Engineer: An arginine on a strand stands out at this site, among helices and loops bearing hydrophobic and acidic side chains. The target is a thioesterase domain-containing protein from Aspergillus, possibly just one domain of it, and the binder is an antibody Fv.

Target: MSRQEHLIDFDPYPWCRQVISSPAWRPLTTRSTSTNRLFTETLWTDVTIRAHASFYKPPTAAPPTKTGGEVRLLVSLGAGLDGHPGYCHGGMLALIFDDTIHELVEMELKEAAVTATLNVSYRRPVATPAVVLCRVWSDKEPVGRKWVVRATIEDGFGGVFAECESLVVKRRKEGL

Starting binder: VH: DVQLQESGPSLVKPSQTLSLTCSVTGDSISFAFYSWIRKFPGNRLEYMGYVFFEDKTKYNPSLKSRISITRDTSKNQYYLDLNSVTTEDTATYYCANIARAYWGQGTLVTVSA VL: DIVLTQSPATLSVTPGNSVSLSCRASQSTNSRVHWYQQKSHESPRLLIKYNMALQSGIPSRFRGRGRGTRFRLSINSVETEDFGMYFCQQSLSAPLTFGGGTKLEIK

A model of the two together, with the target as the first chain:
Amino acid sequence: MSRQEHLIDFDPYPWCRQVISSPAWRPLTTRSTSTNRLFTETLWTDVTIRAHASFYKPPTAAPPTKTGGEVRLLVSLGAGLDGHPGYCHGGMLALIFDDTIHELVEMELKEAAVTATLNVSYRRPVATPAVVLCRVWSDKEPVGRKWVVRATIEDGFGGVFAECESLVVKRRKEGL
Amino acid sequence: DVQLQESGPSLVKPSQTLSLTCSVTGDSISFAFYSWIRKFPGNRLEYMGYVFFEDKTKYNPSLKSRISITRDTSKNQYYLDLNSVTTEDTATYYCANIARAYWGQGTLVTVSA
Amino acid sequence: DIVLTQSPATLSVTPGNSVSLSCRASQSTNSRVHWYQQKSHESPRLLIKYNMALQSGIPSRFRGRGRGTRFRLSINSVETEDFGMYFCQQSLSAPLTFGGGTKLEIK
């Protein structure tokens, strides 16, 4: 059963309501069809990840391209995710980055791929409870099997908690 | 500037359905959570439930199948129906967006035998 | 359901003095406790969100604090406009619940 009961956590925030209500931001169902139990089951509770909603904005270039869009994840974080008391564990932010990066991969690359590197820079701590914005995009086209993807976790008012650069690599087809 | 206004009867007989309307101005109800909350004599507050996008609802289990919250986005209104009322349902009823702290002024509904 | 127990039921105070109102939760709320004021013939007004976050337009004499299951609302140097009902509310899990209230009245 989907745990959508805490979506109300987003309602106080104009930047959440703007994404939820905008036709430019398409709701994603990629997590609802995922086998990723960590993000969608184990850590989806009243005290951990309380709610999450992802959206995709396609590239706006003319002519249209397959890459250059953006994924936005709205996520409500409880104190069950704390590392130091009162603050979300830094490793949890890395999980959010990796999972959300793979939503962009699914929307734009559309091939099986794995994270080769996940380079996270922490700017300031996330005090819990919190609602945060994760943004994922790429400024570059894929080169061969490789794709460089960028992400931030933000307070929704222009402040940055953390940023990430990731190298994603398409899986080799097993032709042996 | 968001304003919420409750309307409906002030007196309902036992076993009837209590029906209220909330008119919302200054905000669209289409993509937000709009709630009903009631305050009993003696100042006890009870959260009744909400309606949200695509007519999704969530109700207080204490009200079980007696409650229905619906909406009409073209009128920017949402509604409470509470079936099979008793004198225990006498309360001041508020419409609210509780997450953003917008409340109507409240309307007293008396259920009298 | 998470039960919130407020005490005292009534608190009498002379303006200028400070008070502290108690709210106890039946289980940990993960700091998802909020405070409302309700004056006669008015709607509830949100004072403090998430235990400690003072809302815009609320005087700094109001302060929330607490840990675990125990939360308090402090009012430093009570003013005549502060008299009325005070409610705590939890938003950790459905259904949302309110405390029974504390009436703050003039001594």

How does the starting design sit?

Analyst: Every structure and binding effect here is a prediction from computed models, not a measurement. Numbering is sequential along each chain. The heavy chain, HC, lies against target Leu7, Ile8, Asp11 and Ile20, all in helices. The light chain, LC, meets that arginine, target Arg50, and the loops bearing Asp46 and Pro129.

Engineer: What happens with HC F33E in CDR-H1 and HC K58P in CDR-H2?

Analyst: The pair is predicted to be harmful. HC Phe33 packs against target Leu7, Ile8 and Asp11, while HC Lys58 forms a salt bridge with target Glu5. The binder shifts pose, with the glutamate only grazing target Arg124 and the proline making no lasting contact. A negative charge plausibly suits this greasy, acidic patch poorly, but either edit could be responsible.

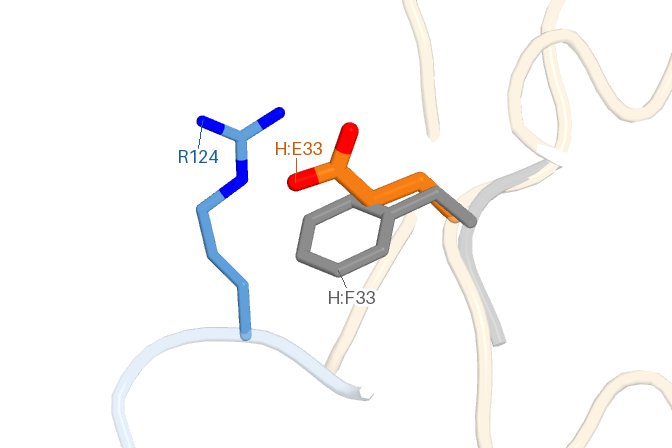
HC F33E near target Arg124, with the old binder laid onto the new pose, the old side chain gray, the new one orange and target residues blue. Dashes in these pictures mark polar contacts in a single prediction; the text follows the consensus of the predictions, so the two can differ.

Engineer: And HC A32L in CDR-H1 with LC L92A in CDR-L3?

Analyst: This candidate is predicted to be very harmful. HC Ala32 only brushes target Asp11, whereas LC Leu92 rests on target Asp46 and makes a backbone hydrogen bond to Arg50. The variant has no reliable pose, so crowding at one position and lost packing at the other are only guesses.

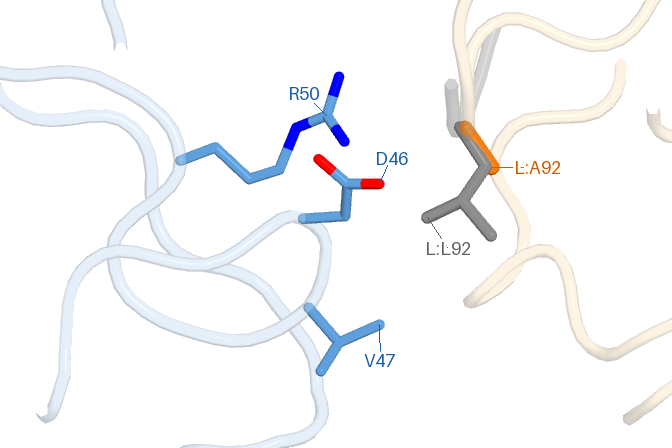
LC L92A laid onto the earlier pose, beside target Asp46, Val47 and Arg50.

Engineer: What about HC F31N in CDR-H1 with LC L92Y?

Analyst: They too are predicted to be very harmful. HC Phe31 covers target Ile20 and Ser21, and a small polar asparagine would offer less surface. Tyrosine is bulkier than the leucine beside target Asp46. No dependable pose emerges to show which matters.

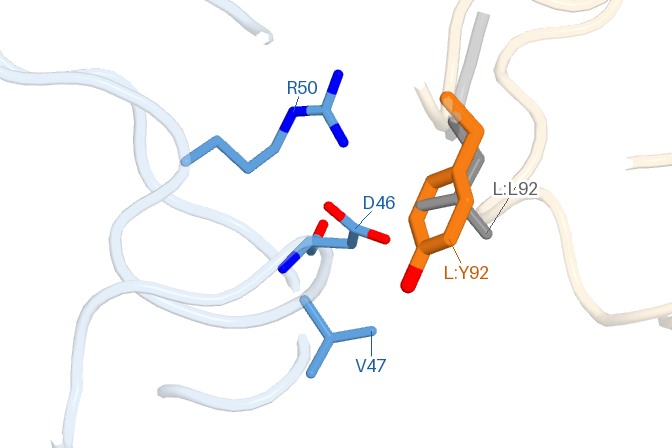
LC L92Y with target Asp46, Val47 and Arg50.

Engineer: Suppose HC F33M comes with LC N30T in CDR-L1?

Analyst: That is predicted to be strongly harmful. Methionine replaces the flat ring on target Leu7 and Ile8 with a flexible chain. Threonine replaces LC Asn30, which touches target Val47 and hydrogen-bonds to the Ala79 backbone. The variant's placement is too uncertain to read new contacts.

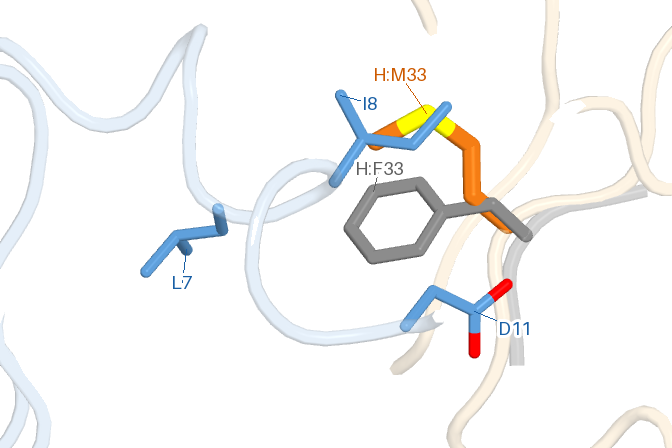
HC F33M laid onto the earlier pose, beside target Leu7, Ile8 and Asp11.

Engineer: How do LC R32K in CDR-L1 and LC L92I fare?

Analyst: Although chemically conservative, they are predicted to be very harmful. LC Arg32 forms a salt bridge with target Asp9, bonds to the Leu77 backbone and lies against Arg50 despite their like charges. Lysine lacks its flat guanidinium group, and isoleucine branches closer to the backbone than leucine. Shape may matter, but there is no trustworthy pose to check.

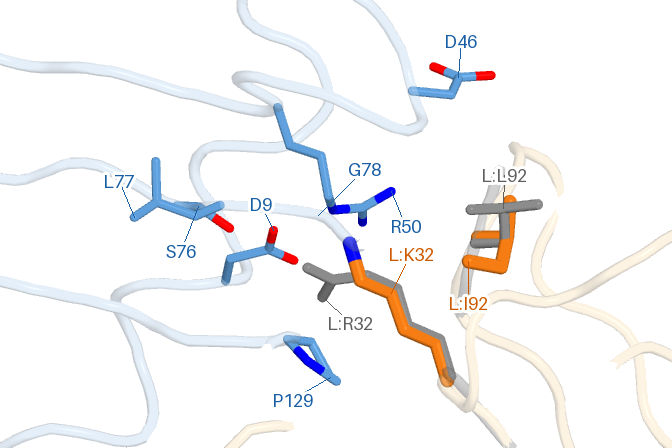
LC R32K and L92I laid onto the earlier pose, near target Asp9, Asp46, Arg50 and Leu77.

Engineer: What of the neighboring edits HC A32K and F33I?

Analyst: Together they are predicted to be severely harmful. A long, charged side chain replaces a small one near target Asp11, and the ring on Leu7 and Ile8 disappears. The binder finds no convincing placement, leaving the cause open.

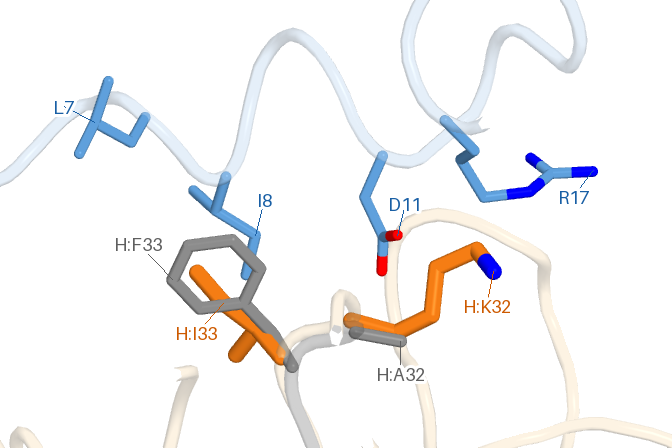
HC F33I and A32K laid onto the earlier pose, near target Leu7, Ile8, Asp11 and Arg17.

Engineer: And HC F52N in CDR-H2 with LC R32I?

Analyst: The combination is predicted to be very harmful. HC 52 loses its faint touch on target Leu7. LC Ile32 packs against target Arg50 and Pro129 but gives up the bonds to Asp9 and Leu77. New packing, by HC Phe53 on target Ile20 and LC Leu92 on target Val47, apparently cannot compensate.

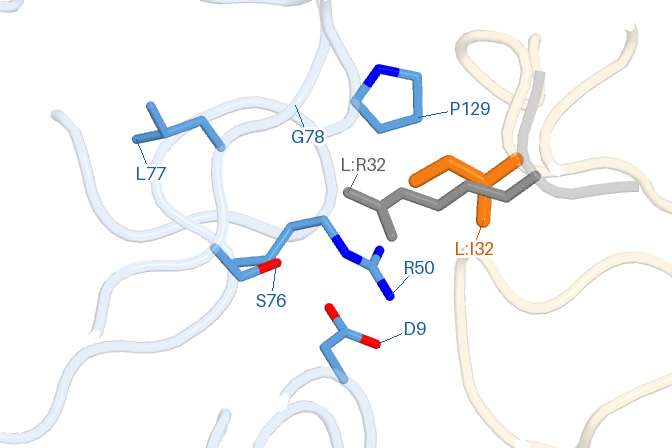
LC R32I with target Asp9, Arg50, Leu77 and Pro129.

Engineer: What do HC A32G and LC S31K, in CDR-L1, do?

Analyst: They are predicted to be helpful, and this candidate becomes the incumbent. LC Ser31 hardly reaches target Pro129. Lysine packs against Ala79 and Pro129, forms a salt bridge with Asp82 and bonds to the Thr128 backbone. HC Gly32 grazes target Asp11 as alanine does, while HC Phe31 trades target Ser21 for Arg17. The lysine's reach is the likelier explanation, though it is not isolated.

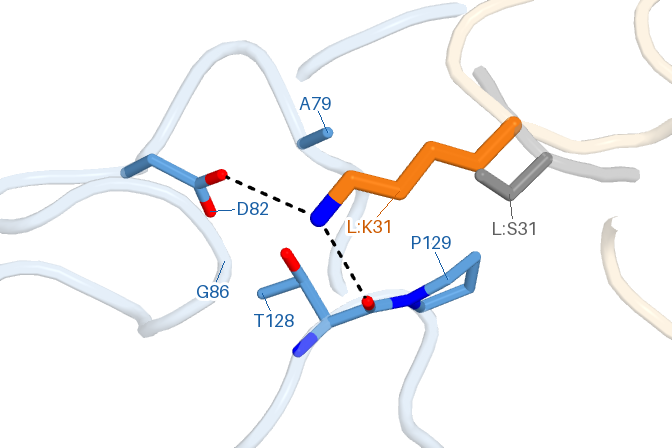
LC S31K with target Ala79, Asp82, Thr128 and Pro129.

Engineer: From there, what about HC K58P with LC K31L?

Analyst: Against the incumbent, that is predicted to be harmful. Leucine cannot make the lysine's bonds to target Asp82 and Thr128, and only skims Thr128 and Pro129. Proline removes what is by now a marginal contact with target Glu5. This fits a preference for a long, polar side chain at LC 31.

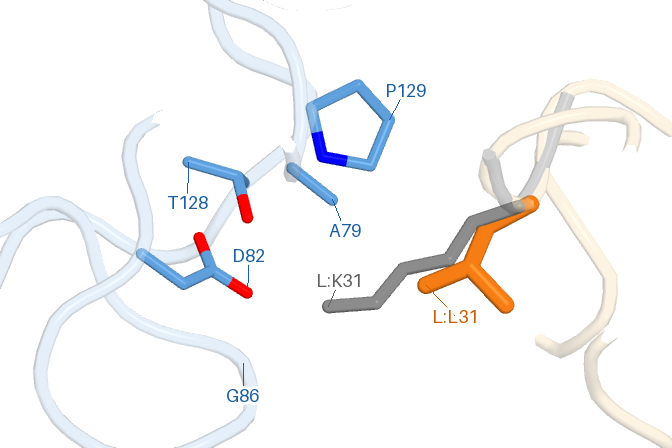
LC K31L with target Ala79, Asp82, Thr128 and Pro129.

Engineer: How about HC F33M with LC R32Q?

Analyst: The pair is predicted to be very harmful. HC Met33 touches target Glu5 and Ile8 but loses Leu7 and Asp11, including a backbone hydrogen bond to the latter. LC Gln32 keeps target Arg50 while losing Pro129 and the Asp9 salt bridge. Both chains give up contacts, so the blame cannot be divided.

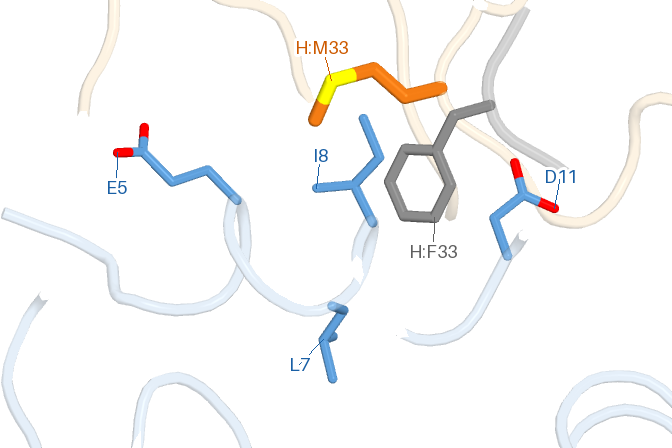
HC F33M with target Glu5, Leu7, Ile8 and Asp11.

Engineer: And LC R32Y with LC A94R in CDR-L3?

Analyst: These are predicted to be helpful, giving a new incumbent. LC Tyr32 gives up the salt bridge to target Asp9 but keeps the packing on Arg50 and Pro129, without placing a positive charge beside Arg50. LC Arg94 turns alanine's slight touch on target Glu5 into a salt bridge. Both could contribute, as could new packing by HC Tyr50 on target Ile8, although HC Phe31 leaves target Arg17 and Ile20 for Ser21.

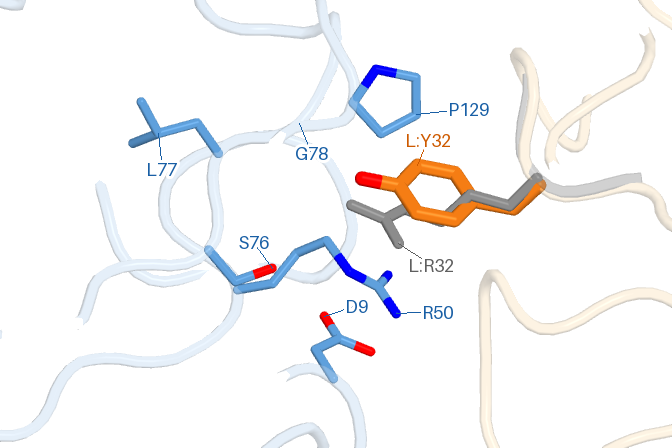
LC R32Y with target Asp9, Arg50, Leu77 and Pro129.

Engineer: What follows from LC Y32Q with LC S93Y in CDR-L3?

Analyst: This candidate is predicted to be harmful. LC Gln32 retains target Pro129 but lets go of Arg50. LC Tyr93 replaces serine's hydrogen bond to target Asp46 with packing, and LC Leu92 loses its contact there. Glutamine is also neutral, so removing the charge at LC 32 may not be enough.

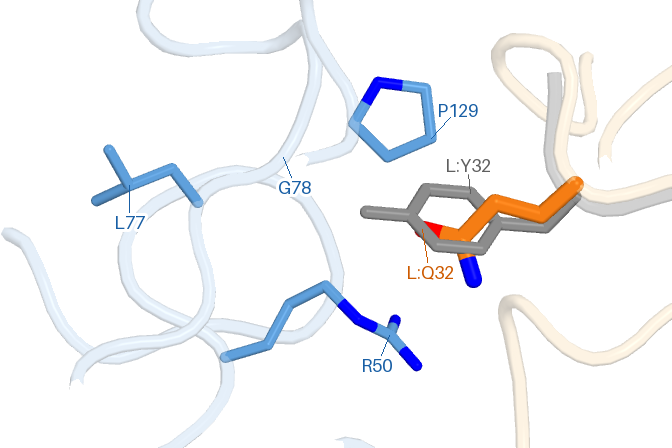
LC Y32Q with target Arg50, Leu77, Gly78 and Pro129.

Engineer: What about HC G32A with HC R100K in CDR-H3?

Analyst: They are predicted to be strongly harmful. The restored alanine grazes target Asp11, like glycine. HC Arg100 packs against target Asp11, Pro12 and Arg17, whereas lysine keeps only Asp11 and still puts a positive charge near Arg17. The salt bridge from LC Arg94 to target Glu5 also disappears. Arginine's broader surface may be what counts.

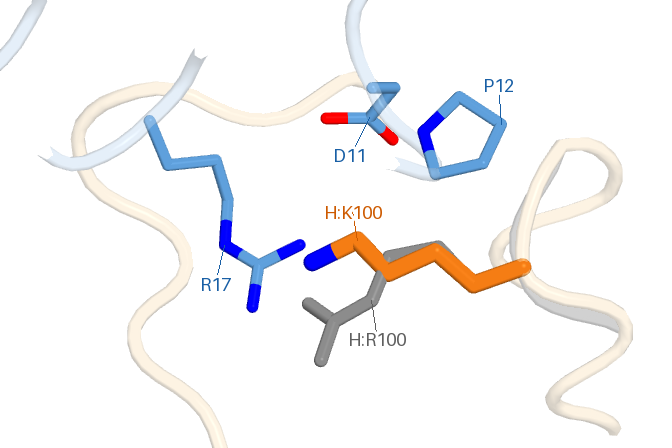
HC R100K with target Asp11, Pro12 and Arg17.

Engineer: And HC Y50N in CDR-H2 with LC L92F?

Analyst: That pairing is predicted to be very harmful. HC Asn50 loses the tyrosine's packing on target Ile8, probably because it is too short. LC Phe92 preserves leucine's contacts with target Asp46, Val47 and Arg50, but next door LC Ser93 and Arg94 lose their bonds to target Asp46 and Glu5.

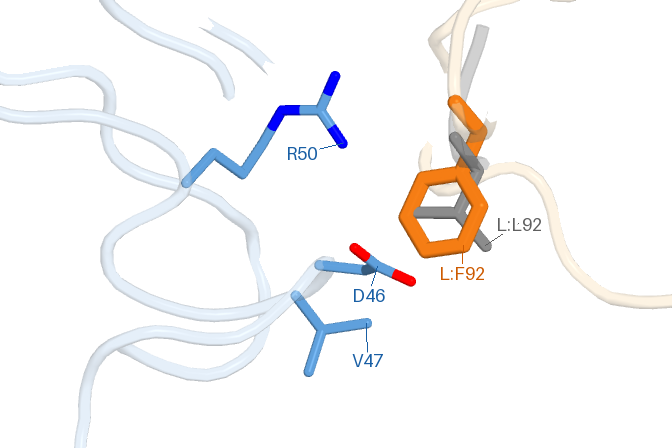
LC L92F with target Asp46, Val47 and Arg50.

Engineer: Where does HC F33G with HC K56R, in CDR-H2, land?

Analyst: It is predicted to be harmful. Glycine keeps the backbone bond to target Asp11 but has no side chain to cover Leu7 and Ile8. HC Arg56 reaches target Leu7, which lysine does not, and HC Phe31 gains packing. That seems insufficient, particularly as HC Ala99 leaves target Ile8 and LC Arg94 loses its salt bridge.

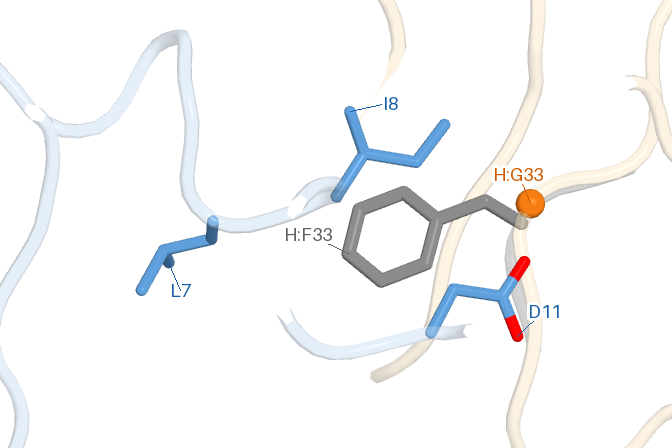
HC F33G with target Leu7, Ile8 and Asp11.

Engineer: How do HC F52Y and LC L96F, in CDR-L3, compare?

Analyst: They are predicted to be helpful, and the incumbent takes both. HC Tyr52 brushes target Leu7 just as phenylalanine does. LC Leu96 has no stable target contact, but the larger phenylalanine reaches Ile8. Better burial of that isoleucine is a reasonable inference, though the edits are not separated.

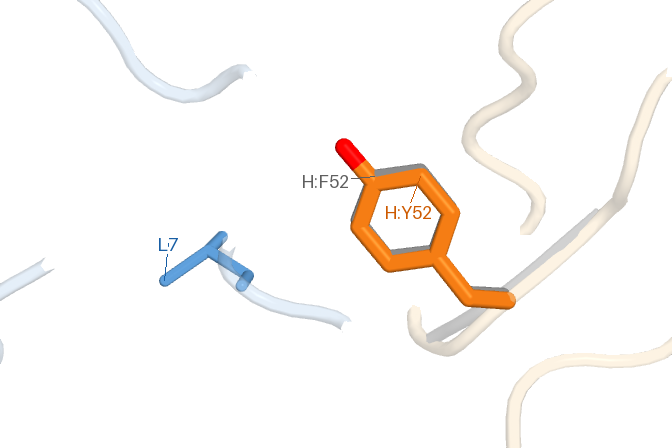
HC F52Y beside target Leu7.

Engineer: And LC K31R with LC L92F?

Analyst: The pair is predicted to be harmful. LC Arg31 keeps the lysine's contacts with target Thr128 and Pro129, adding another Thr128 hydrogen bond and an Asp82 salt bridge that the incumbent now lacks. LC Phe92 loses leucine's backbone bond to target His6. LC Ser93 again loses target Asp46, and HC Phe53 leaves target Ile20. The phenylalanine may disturb its loop, since the arginine's contacts do not explain the decline.

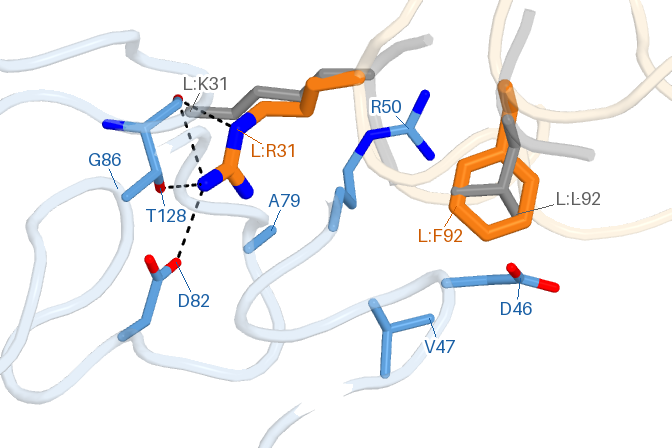
LC L92F and K31R with target Asp46, Val47, Arg50, Asp82 and Thr128.

Engineer: Which design is best overall?

Analyst: The incumbent carrying HC A32G and F52Y with LC S31K, R32Y, A94R and L96F. It is predicted to be far better than the start, with a confidently modelled interface.

Final binder: VH: DVQLQESGPSLVKPSQTLSLTCSVTGDSISFGFYSWIRKFPGNRLEYMGYVYFEDKTKYNPSLKSRISITRDTSKNQYYLDLNSVTTEDTATYYCANIARAYWGQGTLVTVSA VL: DIVLTQSPATLSVTPGNSVSLSCRASQSTNKYVHWYQQKSHESPRLLIKYNMALQSGIPSRFRGRGRGTRFRLSINSVETEDFGMYFCQQSLSRPFTFGGGTKLEIK

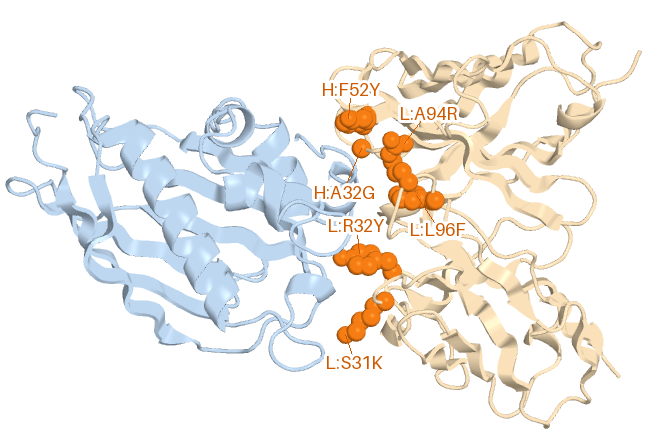
The final complex, with the target pale blue, the binder pale orange and side chains that differ from the start as orange spheres.

Engineer: So what does this target want from a binder?

Analyst: The predictions favor aromatic cover on target Ile8, from HC Phe33, HC Tyr50 and LC Phe96. Around target Asp11, they favor a hydrogen bond from HC Asn97, packing from HC Ala99 and Arg100, and a tiny residue at HC 32. Target Arg50 suits a neutral ring, LC Tyr32, with backbone bonds from LC Ser91 and Leu92. At the edges, LC Lys31 reaches the target Thr128 backbone, LC Ser93 bonds to target Asp46, and LC Arg94 and HC Lys58 pair with target Glu5.

The predictions argue against removing the rings at HC 33 and HC 50, replacing LC Leu92, or treating lysine and arginine as interchangeable. Every candidate pairs two edits, so each of these preferences remains an inference.